# Mutating a nanobody against chorismate mutase

The target is chorismate mutase from Lentilactobacillus: MLTKTDPAWNSSKELTKARKQINQLDESIVALLAKRFETAARIGSIKEKQGLPVFDPTREDAVLERVTSFDPNRDTRQYLWNIYRSIMENTRQFEHDSKEKPKK

The starting nanobody is: QVKLEESGGGLVQAGRSLRLSCAASEHISDDYIMGWFRQAPGKERESVAVILLELNLTSYADSVKGRFTISRDNAKKTLYLQMNSLKPEDTAVYYCAAFNILNPDDYSWGQGTQVTVSS

The site is mostly helical. The target's F70 sits among the nanobody's I33, F37, S47, V50, A97 and F99, with target P72 close by. The nanobody's CDR3 loop reaches the target's K35, R36, T39, R59, V63 and R66, while CDR2 meets S28 and K35. Residues are numbered sequentially along each chain, without an antibody numbering scheme.

All structures and outcomes here are predictions from a structural model, plausible but untested by experiment.

## Trial 1: D105->G

The CDR3 mutation D105->G is predicted to weaken binding sharply. The aspartate forms a salt bridge with the target's R59, and glycine has no side chain to replace it. The model cannot place the variant reliably, but losing the charge pair and loosening the loop are both plausible costs.

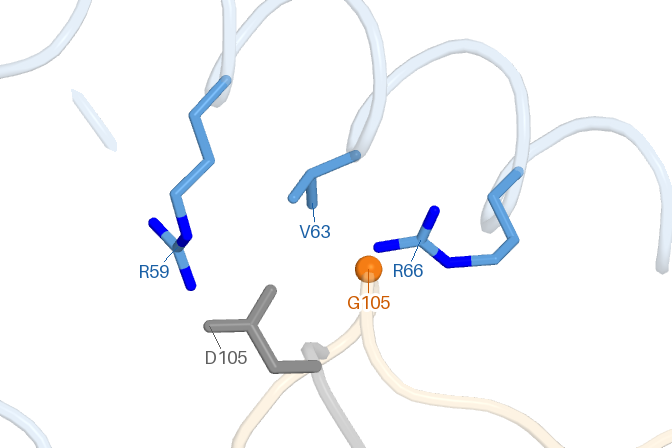
D105->G laid onto the earlier design's pose near target R59, V63 and R66, with the old side chain gray, the new one orange and target residues blue. These views use one predicted model apiece and draw its polar contacts as dashes; some don't hold up in repeat predictions, and the text doesn't count them.

## Trial 2: A97->P

With A97->P in CDR3, predicted affinity falls. The alanine's methyl group rests against the target's F70. No dependable pose emerges for the proline variant, though its ring and missing backbone NH could distort the strand beside F70.

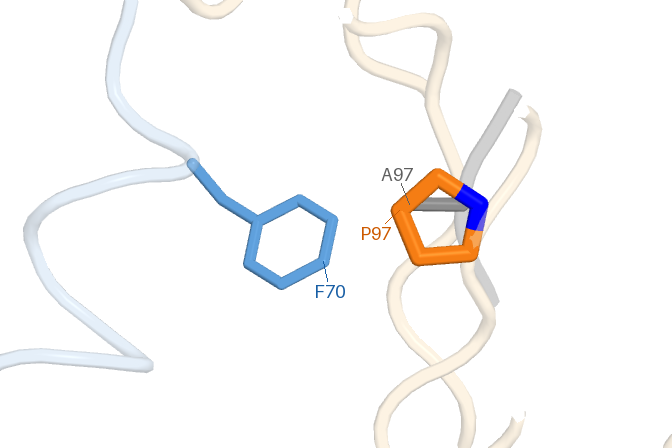
A97->P beside target F70.

## Trial 3: E54->L and N103->D

Pairing E54->L in CDR2 with N103->D in CDR3 leaves computed binding about the same. Position 54 trades a salt bridge with the target's K35 for hydrophobic contact with its L32. Position 103, which had no steady partner, now grazes target I43. The salt bridge seems replaceable, although the two mutations could be offsetting each other. The starting design is kept.

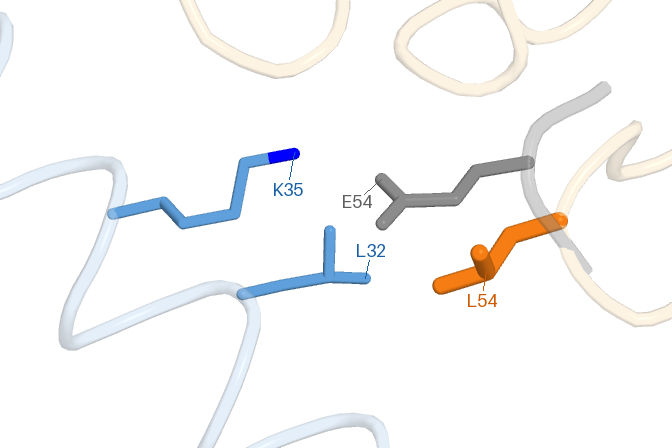
E54->L with target L32 and K35.

## Trial 4: L55->I and L102->D

Predicted affinity is much lower with L55->I in CDR2 and L102->D in CDR3. The original L55 lies against the target's S28, and L102 against its K35, R36 and T39. Aspartate might seem a match for those basic residues, but lysine and arginine also have long hydrocarbon stems that suit a leucine. With an uncertain pose and two mutations, that explanation is tentative.

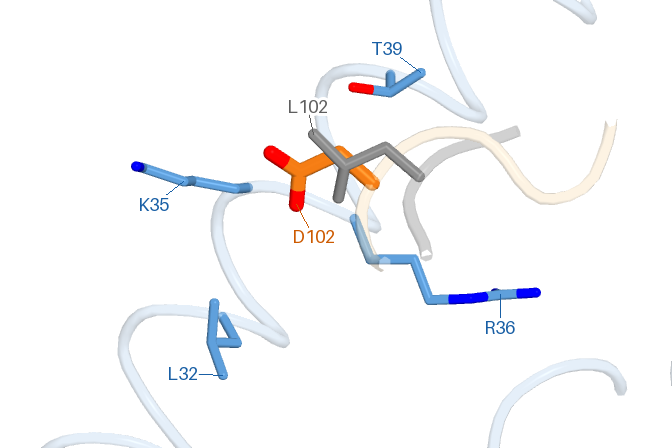
L102->D among target L32, K35, R36 and T39.

## Trial 5: E54->I and L55->S

Computed binding goes down when CDR2 takes both E54->I and L55->S. Isoleucine cannot keep the salt bridge to the target's K35, and serine offers less surface to its S28. The variant has no trustworthy pose. Since trial 3 tolerated losing the bridge, the serine or the branched shape of isoleucine is a likelier cause.

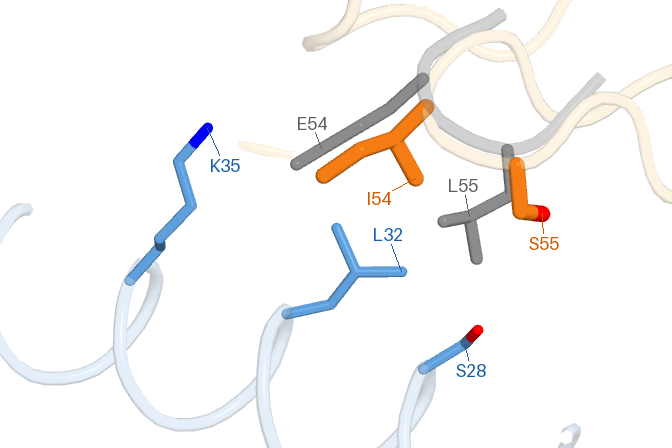
E54->I and L55->S near target S28, L32 and K35.

## Trial 6: D31->F

In CDR1, D31->F is predicted to strengthen binding. The aspartate only brushed the target's K35, whereas phenylalanine settles against both L32 and K35. A ring can cover the leucine and the lysine's stem together, which probably explains the gain.

Elsewhere, the nanobody's D105 fits more closely against target R59, while E54 loses its salt bridge and L55 eases away from target S28. D31->F is carried forward in the new best design so far.

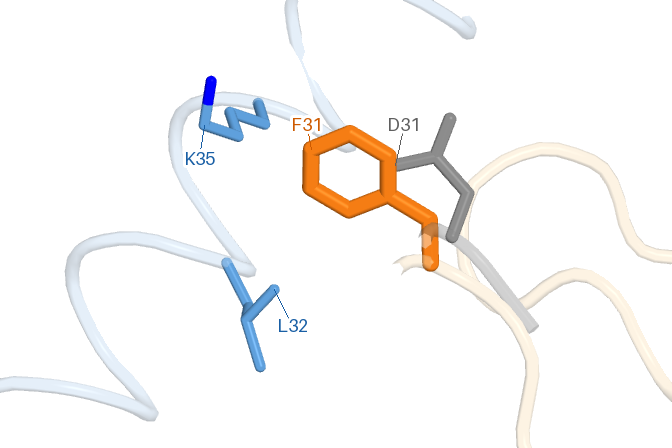
D31->F against target L32 and K35.

## Trial 7: A97->M

Predicted affinity is lower with A97->M than in the best design so far. Methionine still contacts the target's F70, but the nanobody's I33 and V50 lose their hold on that ring. D105 also sits less snugly against target R59, although L55 regains target S28. The longer side chain appears to crowd a pocket already well filled.

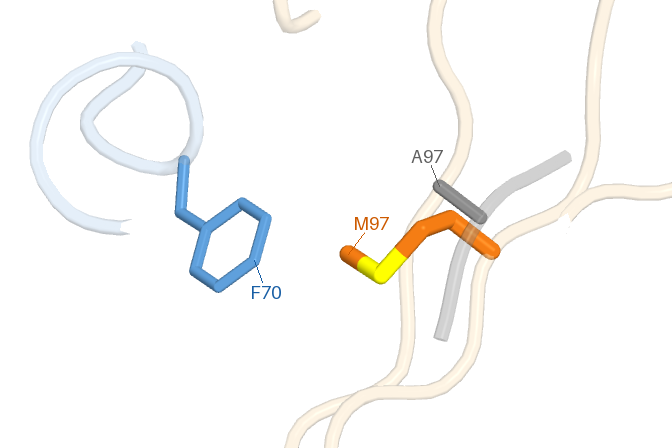
A97->M beside target F70.

## Trial 8: L55->T and L102->F

Together, L55->T and L102->F cause a steep fall in predicted affinity. L55 now has only slight contact with the target's S28, while L102 is nestled against its K35, R36 and T39. The model finds no convincing arrangement for the variant. Phenylalanine may be too bulky here, but, as in trial 4, the accompanying mutation at 55 prevents a firm assignment.

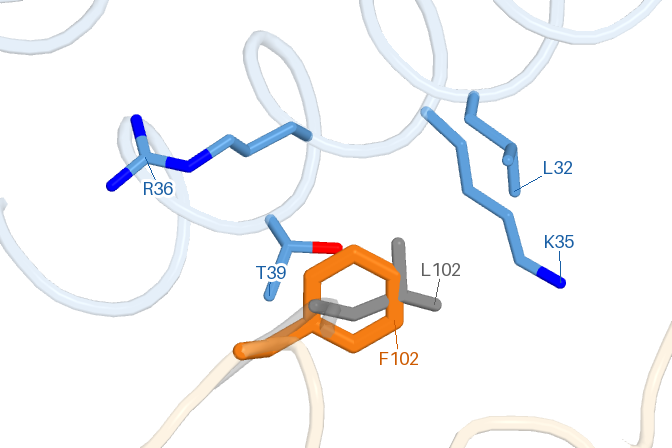
L102->F among target L32, K35, R36 and T39.

## Trial 9: V50->F and Y107->L

Computed binding drops a long way with V50->F in CDR2 and Y107->L in CDR3. V50 fits against the target's F70 and P72, and Y107 lies along its R66. The new pose is unresolved. A ring at 50 could overfill the pocket, and leucine at 107 gives up a flat face suited to arginine, so either could be responsible.

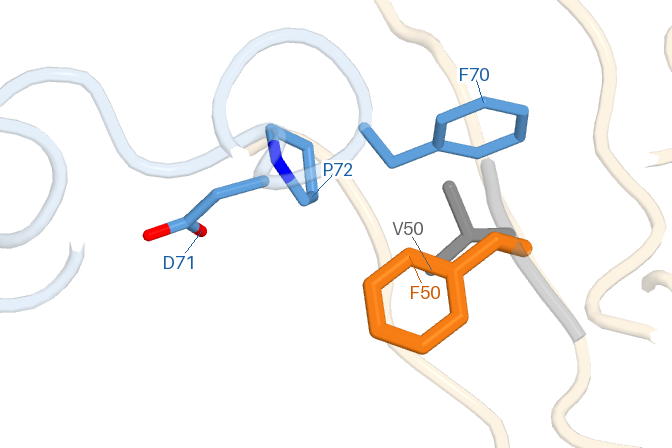
V50->F near target F70, D71 and P72.

## Trial 10: Y107->E

On its own, Y107->E is predicted to weaken binding greatly. Glutamate could in principle pair with the target's R66, yet the model cannot settle on a complex. The likely lesson, consistent with trial 9, is that tyrosine's broad ring serves this arginine better than an opposite charge does.

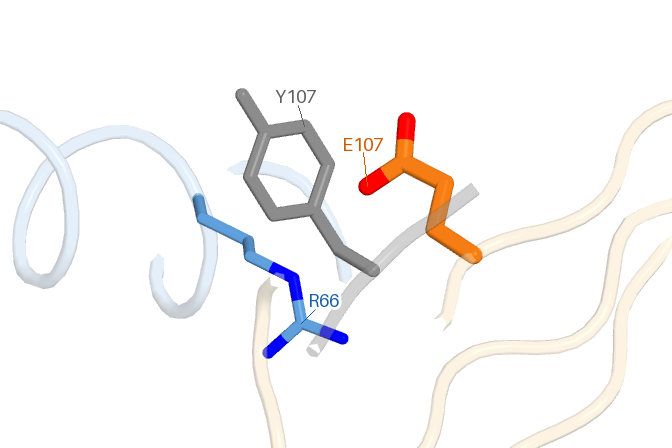
Y107->E beside target R66.

## Trial 11: M34->V and L57->M

Combining M34->V in CDR1 with L57->M in CDR2 makes predicted affinity fall sharply. Position 34 loses its faint contact with the target's F70, while position 57 goes from skimming target L25 to resting against it. The nanobody's L55 regains target S28, and D105 loosens against target R59.

These small shifts do not explain so large a drop. Position 34 usually points into a nanobody's core, so valine may disturb the support for the loops.

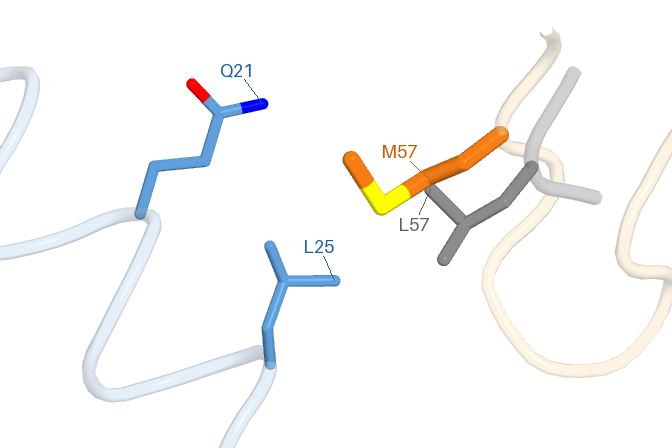
L57->M near target Q21 and L25.

## Trial 12: E54->L and F99->L

With E54->L in CDR2 and F99->L in CDR3, predicted affinity rises sharply. Position 54 only grazes the target's L32, both before and after. At 99, leucine keeps phenylalanine's contacts with target V67 and F70 and adds R66.

The smaller, nonplanar side chain may fit this helix more closely. That points toward position 99, but F99->L is never tried alone, so the credit belongs to the pair. Both mutations join F31 in the best design so far.

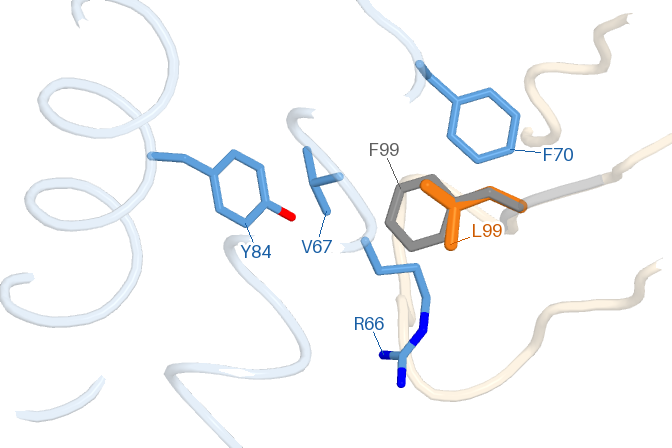
F99->L with target R66, V67, F70 and Y84.

## Trial 13: L57->D and I101->N

Computed binding goes down steeply with L57->D in CDR2 and I101->N in CDR3. L57 lightly meets the target's L25, and I101 sits against its L32. Both mutations put polar groups opposite leucines, which cannot replace their hydrogen bonds to water. That is a plausible cost, though there is no reliable pose to confirm it.

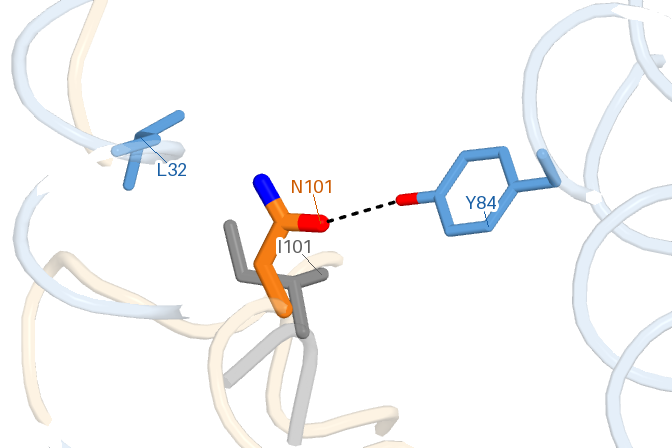
I101->N near target L32 and Y84.

## Trial 14: L55->N and I101->F

The pair L55->N and I101->F is predicted to weaken binding. N55 turns a slight contact with the target's S28 into a hydrogen bond, and F101 keeps target L32 while reaching Y84. The nanobody's L52 and L57 also close onto target L32 and L25, respectively, and D105 gains a salt bridge with target R66.

The contacts do not account for the loss. A busier interface is not necessarily a better one.

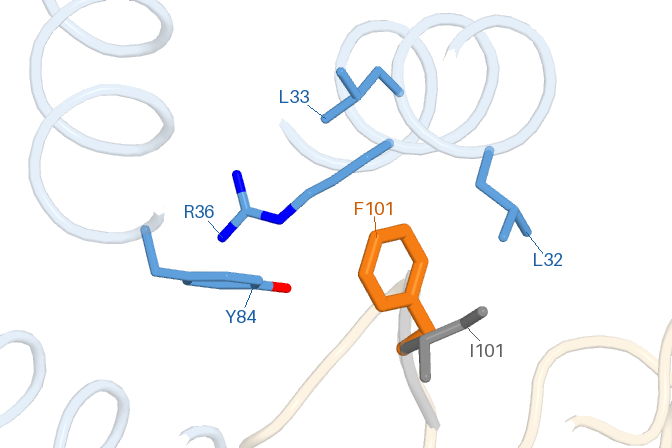
I101->F with target L32, L33, R36 and Y84.

## Trial 15: L57->T and P104->S

Predicted affinity falls with L57->T and the CDR3 mutation P104->S. Threonine loses the light contact with the target's L25, while the nanobody's L55 moves onto target S28. Serine retains both of proline's interactions, the contact with target V63 and the backbone hydrogen bond to target R66. Proline's rigidity may help hold the loop in shape, but its effect cannot be separated from that of position 57.

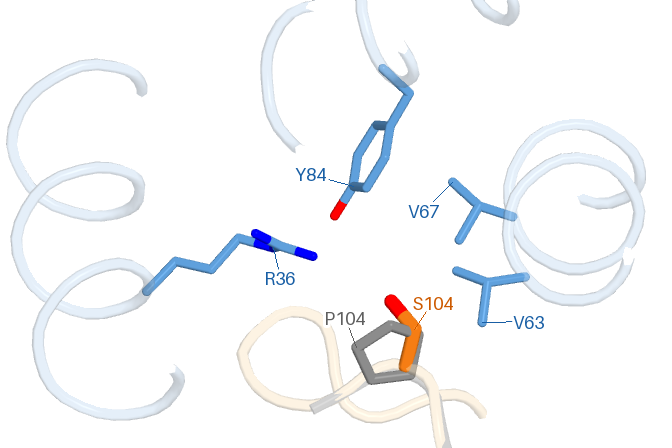
P104->S near target R36, V63, V67 and Y84.

## Trial 16: F31->R

After F31->R, computed binding goes down. Phenylalanine covered the target's L32 and K35, but arginine finds no lasting partner, perhaps because K35 repels it. The nanobody's L102 and N103 also lose target T39 and I43, respectively, though L55 gains target S28. Both charged residues seen at 31 do worse than phenylalanine, suggesting that this patch prefers a hydrophobic cover.

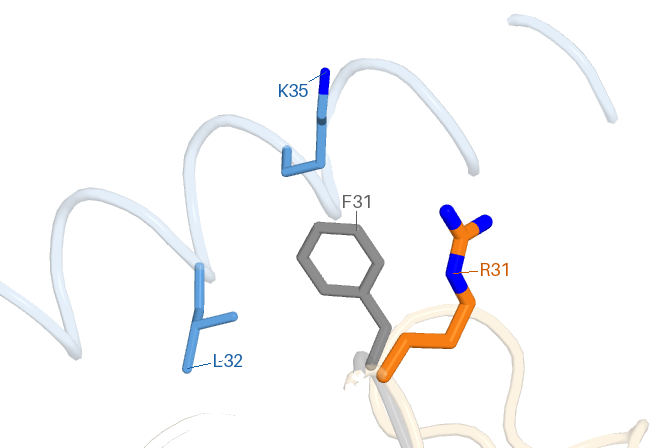
F31->R near target L32 and K35.

## Trial 17: A97->G

Predicted affinity is essentially unchanged by A97->G. Glycine makes only marginal contact with the target's F70, and the nanobody's S47 loses its hydrogen bond to the F70 backbone, but its W109 now meets the ring. This may compensate for the missing methyl group. Position 97 seems to tolerate shrinking better than growing, and alanine is kept.

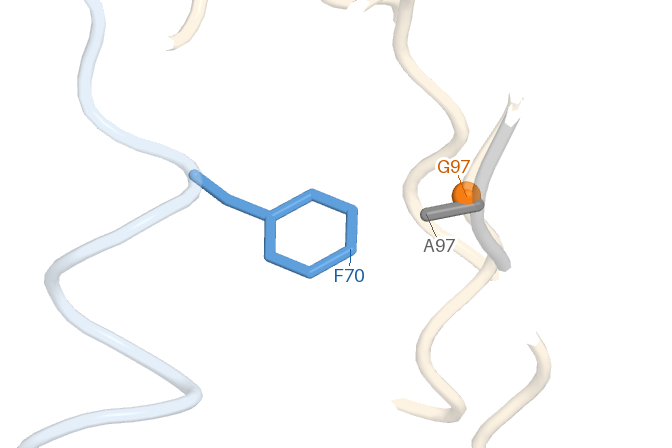
A97->G beside target F70.

## The final design

The best design overall comes from trial 12 and carries D31->F, E54->L and F99->L. Its interface is modelled with confidence, and its predicted affinity is much higher than the starting design's.

Its sequence is: QVKLEESGGGLVQAGRSLRLSCAASEHISDFYIMGWFRQAPGKERESVAVILLLLNLTSYADSVKGRFTISRDNAKKTLYLQMNSLKPEDTAVYYCAALNILNPDDYSWGQGTQVTVSS

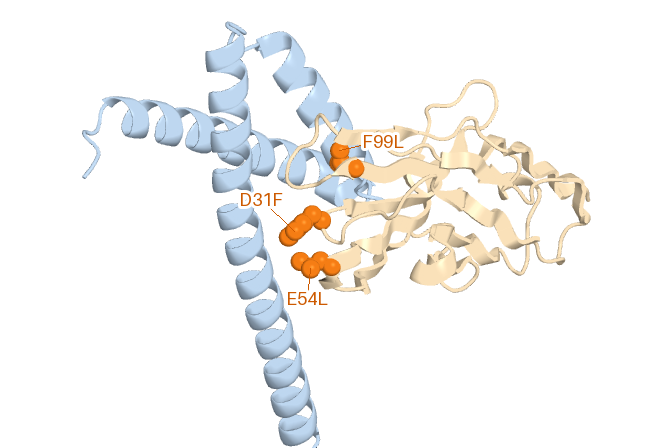
The final complex, with the target pale blue, the nanobody pale orange and the side chains that differ from the start as orange spheres.

## What this target wants from a binder

The predictions favor a snug, largely hydrophobic pocket for the target's F70 and P72. The nanobody builds it from I33, F37, S47, V50, S59, A97 and L99, with S47 adding a hydrogen bond to the F70 backbone. Position 97 does best with alanine or glycine, and worse with methionine or proline.

Around the target's L32, K35, R36 and T39, the predictions favor nonpolar side chains: the nanobody's F31, I101 and L102. The evidence is clearest at 31, where either charge fares worse than the ring. A salt bridge from position 54 appears dispensable.

At the target's arginines, the favored partners are nanobody D105 for a salt bridge with R59 and Y107 to lie along R66 and hydrogen-bond to it. The nanobody's P104 backbone supplies another hydrogen bond to R66.

The predictions argue against crowding F70, stripping the side chain from 105, or swapping the ring at 107 for a charge. They also favor leaving the nanobody's M34, V50, L55, L57, I101, L102 and P104 alone, though less firmly, since these are only ever mutated in pairs.